# Side-chain requirements of a minibinder against Cas2

The starting design is an 84-residue minibinder that sets its N-terminal loop and the first two of its three helices against the CRISPR-associated protein Cas2 from Pseudomonadota. All structures and effects on binding are computed rather than measured, and may be mistaken.

Target sequence: MTTFVLTYDLIKNKDYPTLWDELEKLGAHRALDSFWLISVKNSAKEVHAHFKNFIDKDDKVWVSELTTNNWYTGANAGTNAWIKANAPAR

Starting design: NSSGLKQPSPSAQAVRASMWLLYAVADDDVPNRERRRVARLVRRVVRSVRRAGGGSRSARAALRLARGARAAAERKIEENRRRQ

Predicted complex (target, then binder):
Amino acid sequence: MTTFVLTYDLIKNKDYPTLWDELEKLGAHRALDSFWLISVKNSAKEVHAHFKNFIDKDDKVWVSELTTNNWYTGANAGTNAWIKANAPAR
Amino acid sequence: NSSGLKQPSPSAQAVRASMWLLYAVADDDVPNRERRRVARLVRRVVRSVRRAGGGSRSARAALRLARGARAAAERKIEENRRRQ
Repeated sequence: MTTFVLTYDLIKNKDYPTLWDELEKLGAHRALDSFWLISVKNSAKEVHAHFKNFIDKDDKVWVSELTTNNWYTGANAGTNAWIKANAPAR
Repeated sequence: NSSGLKQPSPSAQAVRASMWLLYAVADDDVPNRERRRVARLVRRVVRSVRRAGGGSRSARAALRLARGARAAAERKIEENRRRQ
């Protein structure tokens, strides 16, 4: 299991219900408004390619691995609990 | 659930969701709405474990953990409600 950061700029002002539904189905956590934590057995490239299917061609998305070398302030409630249950692999 | 990403077995998913719920119970800063949201995920994964054949040793262990986590969450939610 590898922990990833997914972050995005959704350029078009429109609803993305399939994106939100997919993130919830994966047990992802919204740590900041456009910043989600995900735990899966894939590479960052595979995660990126997967989420491209849920956004428009003009939208921007970034996927990076989260490691134990991270720090944050003011994340949404439950971020600590999620990270404890889905600890970074390294 | 078949999202196209590689997820662990239903039993492993249930263990992880249950641990997420237990950590959310232990963290007093987590609001009840969030505890309820994680509990809904635990219920969903429990259904997946049962559909996959819940009789294996690992499936039975995962179901026991999920039952315990949900009970702890219910108790914590009620305790917080009474303090308000």

In the binder's loop, Leu5 lies among target Leu26, Val40, Asn42 and His50, while Lys6 forms a backbone hydrogen bond with target Lys41. From the first helix, Trp20 and Tyr23 meet the target helix around Ala81 and Ala85. From the second, Arg37 and Arg44 reach target Glu24. Each mutant alters the binder and is compared with the incumbent, the best design so far.

## 1. Positions 20 and 46

Mutating Trp20 to Gln and Val46 to Ile is predicted to strengthen binding, and the mutant becomes the incumbent. Glutamine keeps the contact with target Trp82 but gives up Gly27, Ala81 and Ala85, while binder Glu34 gains target Ala77 and Gly78. Position 46 makes no steady contact. The smaller residue at 20 may let the helices settle differently, though neither mutation is tested alone.

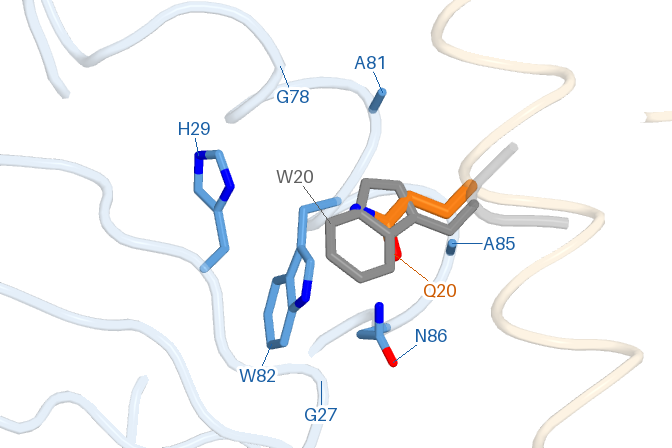
Trp20 to Gln, with the old side chain gray, the new one orange and target residues, including Ala81, Trp82 and Ala85, blue. In every panel, a dashed line is a polar contact in that particular model; the discussion ignores those that don't recur across predictions.

## 2. Positions 19 and 83

Met19 to Arg with Arg83 to Glu is predicted to weaken binding greatly. The mutant cannot be placed reliably on Cas2. Met19 only grazes target Ala85 and Arg83 has no steady partner, so the incumbent's contacts do not explain the loss.

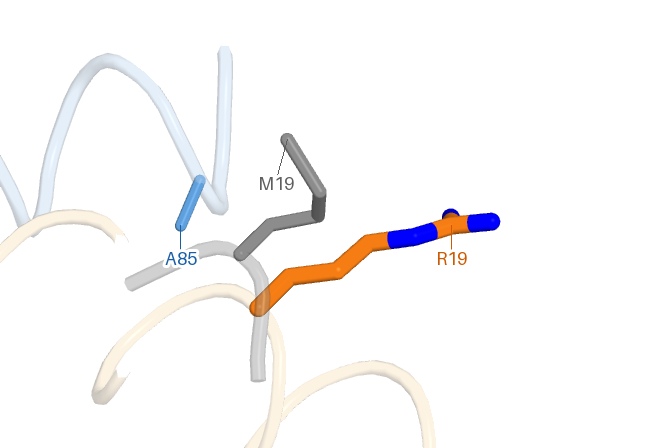
Met19 to Arg beside target Ala85.

## 3. Positions 23 and 34

Changing Tyr23 to Trp and Glu34 to Gln sharply weakens predicted binding and leaves the bound arrangement uncertain. Tyr23 normally rests against target Ala81, Lys84 and Ala85, where a larger ring may fit poorly. Neutralizing Glu34, beside target Ala77 and Gly78, could also contribute.

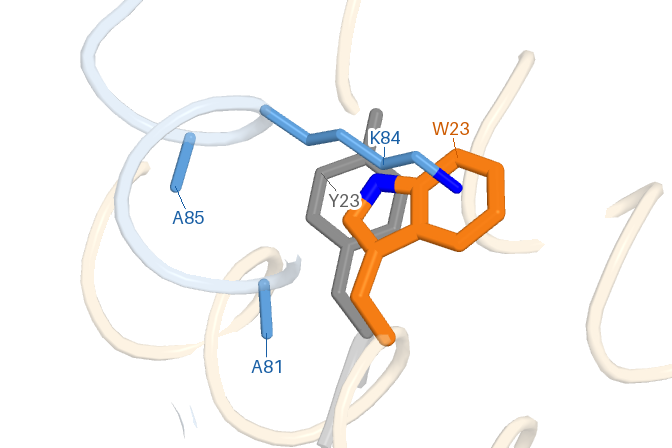
Tyr23 to Trp beside target Ala81, Lys84 and Ala85.

## 4. Positions 7 and 16

Gln7 to Leu and Arg16 to Ile are together predicted to strengthen binding, and both are carried forward. Leu7 retains the contact with target Leu26, plausibly as a better hydrophobic match. Ile16 trades arginine's contact with target Met1 and hydrogen bonds to Ser39 and Asn86 for nonpolar contact with Ala85.

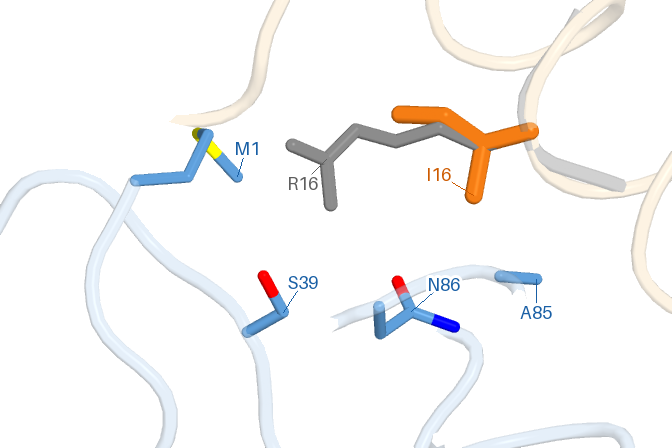
Arg16 to Ile among target Met1, Ser39, Ala85 and Asn86.

## 5. Positions 2, 8, 16 and 35

The combination of Ser2 to Thr, Pro8 to Asp, Ile16 to Arg and Arg35 to Ile is predicted to strengthen binding and becomes the incumbent. Asp8 stays against target Met1 and adds a salt bridge to Lys41. Arg16 recovers its hydrogen bond to target Asn86, and binder Gln20 gains target Ala85. Positions 2 and 35 lack steady contacts, so the new polar pairs are a likely, though unisolated, explanation.

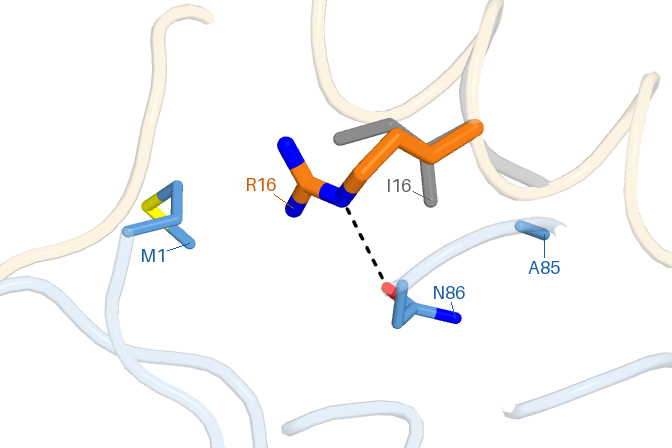
Ile16 to Arg near target Met1, Ala85 and Asn86.

## 6. Positions 6, 16, 19 and 41

With Lys6 to Leu, Arg16 to Ile, Met19 to Tyr and Leu41 to Gln, binding is predicted to weaken severely. No dependable complex emerges. Ile16 has already been accommodated, which casts more suspicion on the others, including the loss of Lys6 against target Lys41 and Asn42, and of Leu41 against target Gly27.

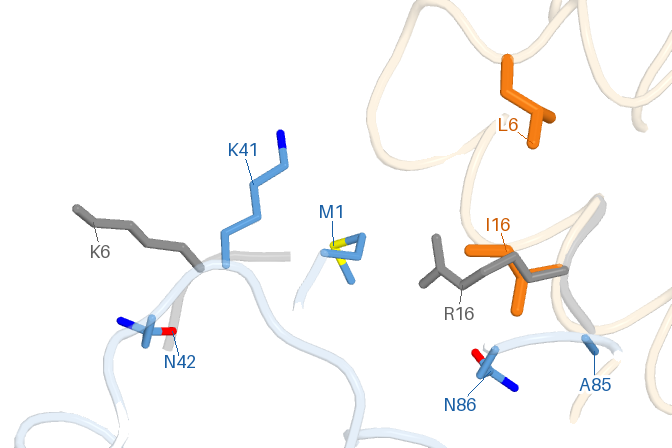
Lys6 to Leu and Arg16 to Ile, overlaid on the incumbent's pose, near target Lys41, Asn42 and Asn86.

## 7. Positions 3 and 23

Ser3 to His with Tyr23 to Glu is predicted to weaken binding greatly, leaving no trustworthy placement. Ser3 only brushes target Glu22 and His50. The likelier cause is the exchange of an aromatic ring for a charge over nonpolar target Ala81 and Ala85.

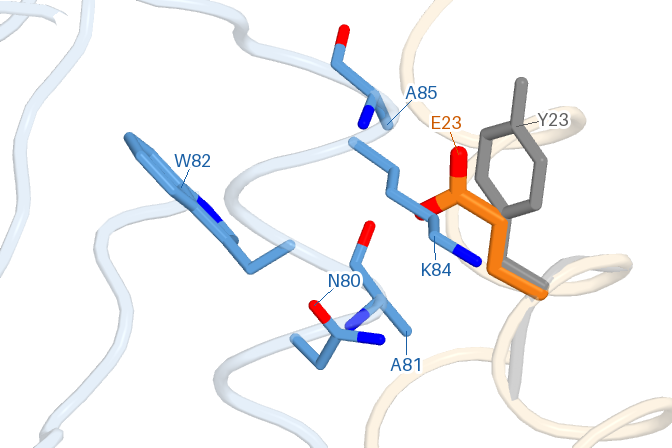
Tyr23 to Glu, overlaid on the incumbent's pose, beside target Ala81, Lys84 and Ala85.

## 8. Positions 8 and 23

Mutating Asp8 to Ile and Tyr23 to Phe makes predicted binding much weaker. Ile8 still meets target Met1 but cannot form the salt bridge to Lys41. Binder Leu5 also loses target Val40, and new hydrogen bonds elsewhere do not appear to compensate. Phe23 keeps tyrosine's partners, which points toward position 8 without excluding a role for the hydroxyl.

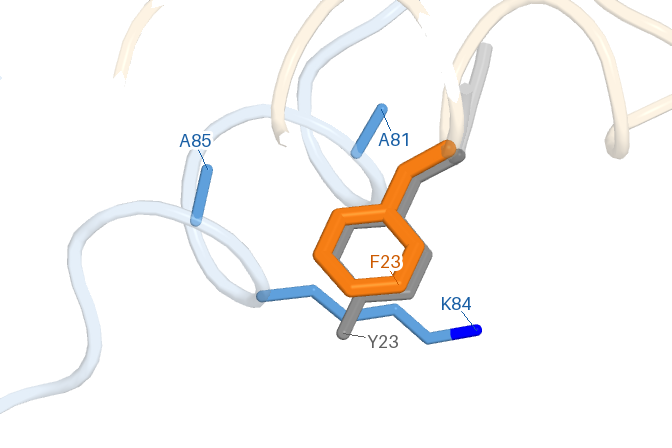
Tyr23 to Phe against target Ala81, Lys84 and Ala85.

## 9. Positions 16 and 20

Arg16 to Leu plus Gln20 to Ile is predicted to weaken binding substantially, and the binder's position becomes uncertain. Leucine cannot reproduce arginine's hydrogen bond to target Asn86. Since a hydrophobic residue is tolerated at 16 in mutant 4, a poor fit of branched Ile20 near target Trp82 may matter more.

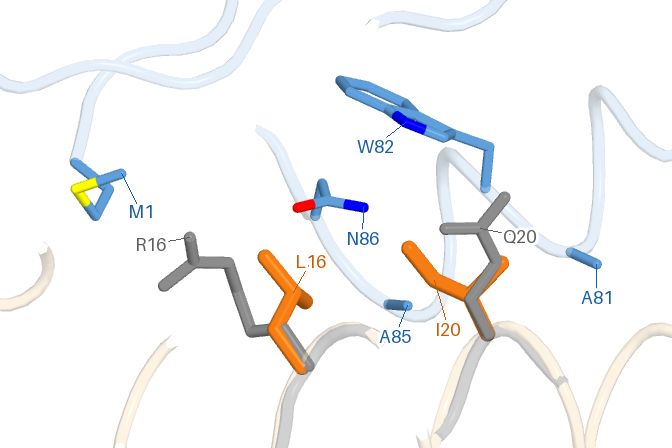
Gln20 to Ile and Arg16 to Leu, overlaid on the incumbent's pose, near target Trp82, Ala85 and Asn86.

## 10. Positions 30 and 44

For Val30 to Ala with Arg44 to Val, the prediction is much weaker binding. Ala30 loses a marginal contact with target Gly78, and Val44 loses the hydrogen bond to the backbone of target Glu24. The latter seems more important, as valine has neither arginine's reach nor its side-chain donors.

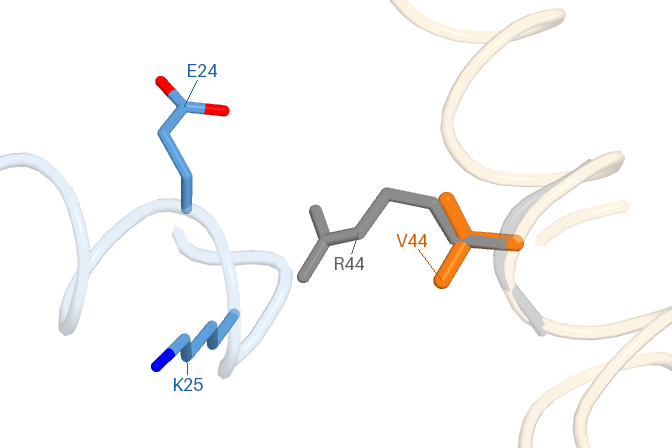
Arg44 to Val near target Glu24 and Lys25.

## 11. Positions 3 and 24

Ser3 to Ala and Ala24 to Glu are jointly predicted to weaken binding. Position 3 remains peripheral, whereas Glu24 presses against target Ala81. Contacts shift along the first helix: Gln20 and Tyr23 lose target Ala85, and Arg16 bonds to that residue's backbone instead of target Asn86. The larger, charged residue may displace the helix.

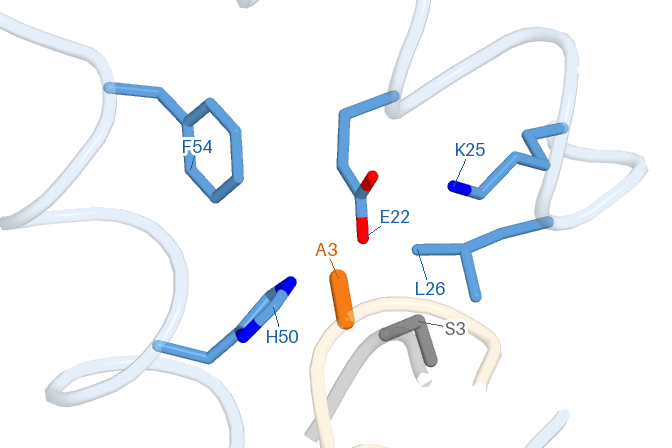
Ser3 to Ala near target Glu22 and His50.

## 12. Positions 3, 8, 23 and 41

Together, Ser3 to Leu, Asp8 to Leu, Tyr23 to Leu and Leu41 to Ser are predicted to weaken binding severely. No reliable arrangement is found. The mutant removes the charge facing target Lys41, the ring over Ala81 and the hydrophobic cover on Gly27, and these effects cannot be separated.

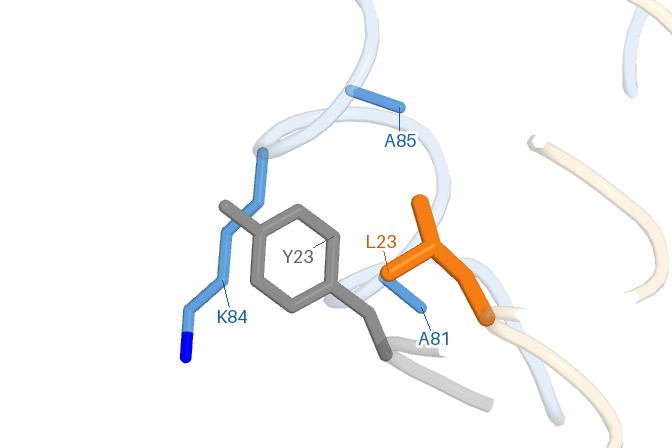
Tyr23 to Leu beside target Ala81, Lys84 and Ala85.

## 13. Positions 7, 8, 41 and 44

The mutant carrying Leu7 to Gly, Asp8 to Ser, Leu41 to Phe and Arg44 to Lys is predicted to bind far more weakly. Gly7 leaves target Leu26, Ser8 lacks the salt bridge, and Lys44 only skims target Glu24. Phe41 still covers target Gly27. The losses probably accumulate, and positive charge alone does not preserve the hydrogen bond at 44 here.

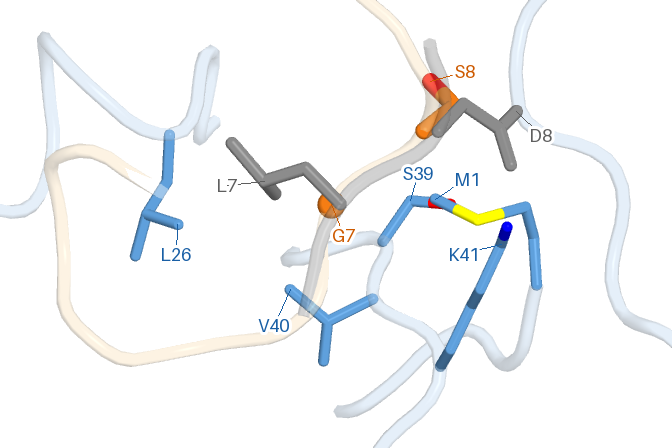
Leu7 to Gly and Asp8 to Ser near target Met1, Leu26 and Lys41.

## 14. Positions 6 and 7

Lys6 to His with Leu7 to Trp is predicted to weaken binding greatly, with no well-defined complex. Two bulky rings may disturb the loop's backbone pairing with target Lys41 and its fit against Leu26.

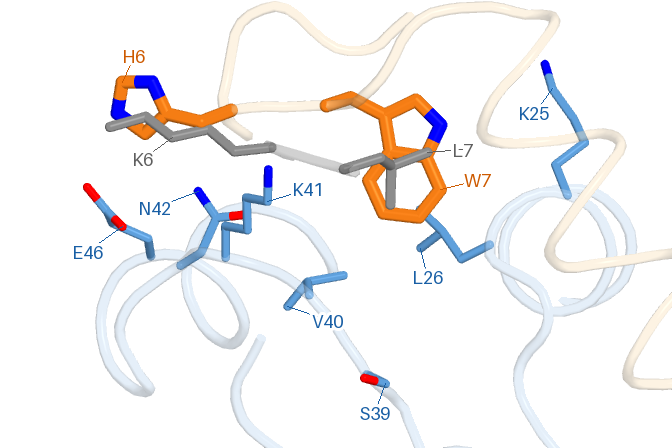
Lys6 to His and Leu7 to Trp near target Leu26, Lys41 and Asn42.

## 15. Positions 20 and 37

Changing Gln20 to Trp and Arg37 to Met sharply weakens predicted binding. Tryptophan spreads across target Gly27, His29, Ala81 and Trp82, but Met37 loses arginine's hydrogen bond to target His29, and binder Glu34 leaves target Gly78. Either crowding at 20 or the missing bond could be responsible.

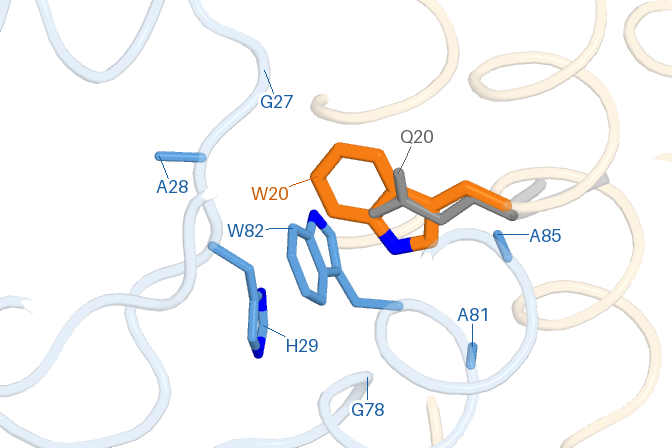
Gln20 to Trp among target Gly27, His29, Ala81 and Trp82.

## 16. Positions 8, 11, 20 and 24

Asp8 to Glu, Ser11 to Asn, Gln20 to Trp and Ala24 to Leu are collectively predicted to weaken binding. Trp20 and Leu24 touch more of the target, and position 11 still has no steady partner. However, Glu8 loses the salt bridge despite its charge, and binder Leu5 and Pro31 lose target Val40 and Ala77, respectively. Added bulk may compromise the fit elsewhere.

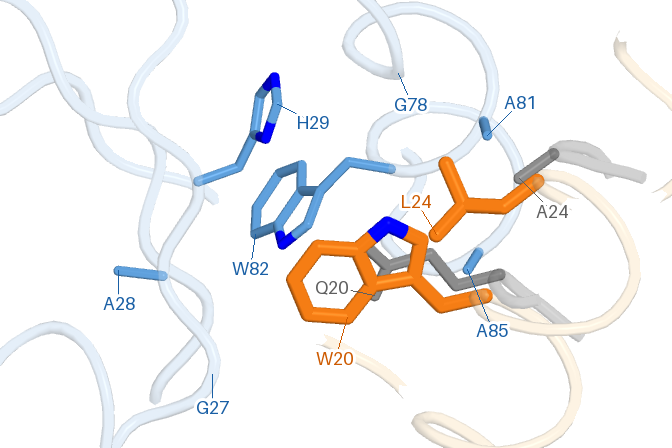
Gln20 to Trp and Ala24 to Leu near target His29, Gly78, Ala81 and Trp82.

## The resulting design

Mutant 5, which also inherits Leu7, Gln20 and Ile46, is the best overall and is predicted to bind far more strongly than the starting design, with a confidently modelled interface.

Final design: NTSGLKLDSPSAQAVRASMQLLYAVADDDVPNREIRRVARLVRRVIRSVRRAGGGSRSARAALRLARGARAAAERKIEENRRRQ

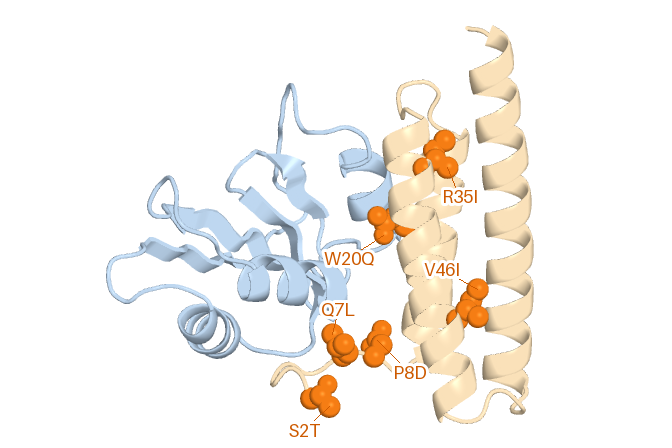
The final complex, with the target pale blue, the binder pale orange and side chains that differ from the start as orange spheres.

In the binder's loop, the predictions favor hydrophobic Leu5 and Leu7 against target Leu26, Lys6 pairing through its backbone with target Lys41, and a short acidic Asp8 for that lysine's charge. On the first helix they favor Arg16 bonding to target Asn86, a moderately sized Gln20 beside target Trp82, Tyr23 over target Ala81 and Ala85, and a small residue at 24. On the second, Glu34 meets target Ala77 and Gly78, Leu41 covers target Gly27, and the long donors Arg37 and Arg44 reach target His29 and Glu24.

Because every mutant combines mutations, these individual preferences remain inferences. The predictions argue against replacing Asp8 or Tyr23, placing rings at 6 and 7, shortening the arginines at 37 and 44, or enlarging 20 and 24 merely to add contact.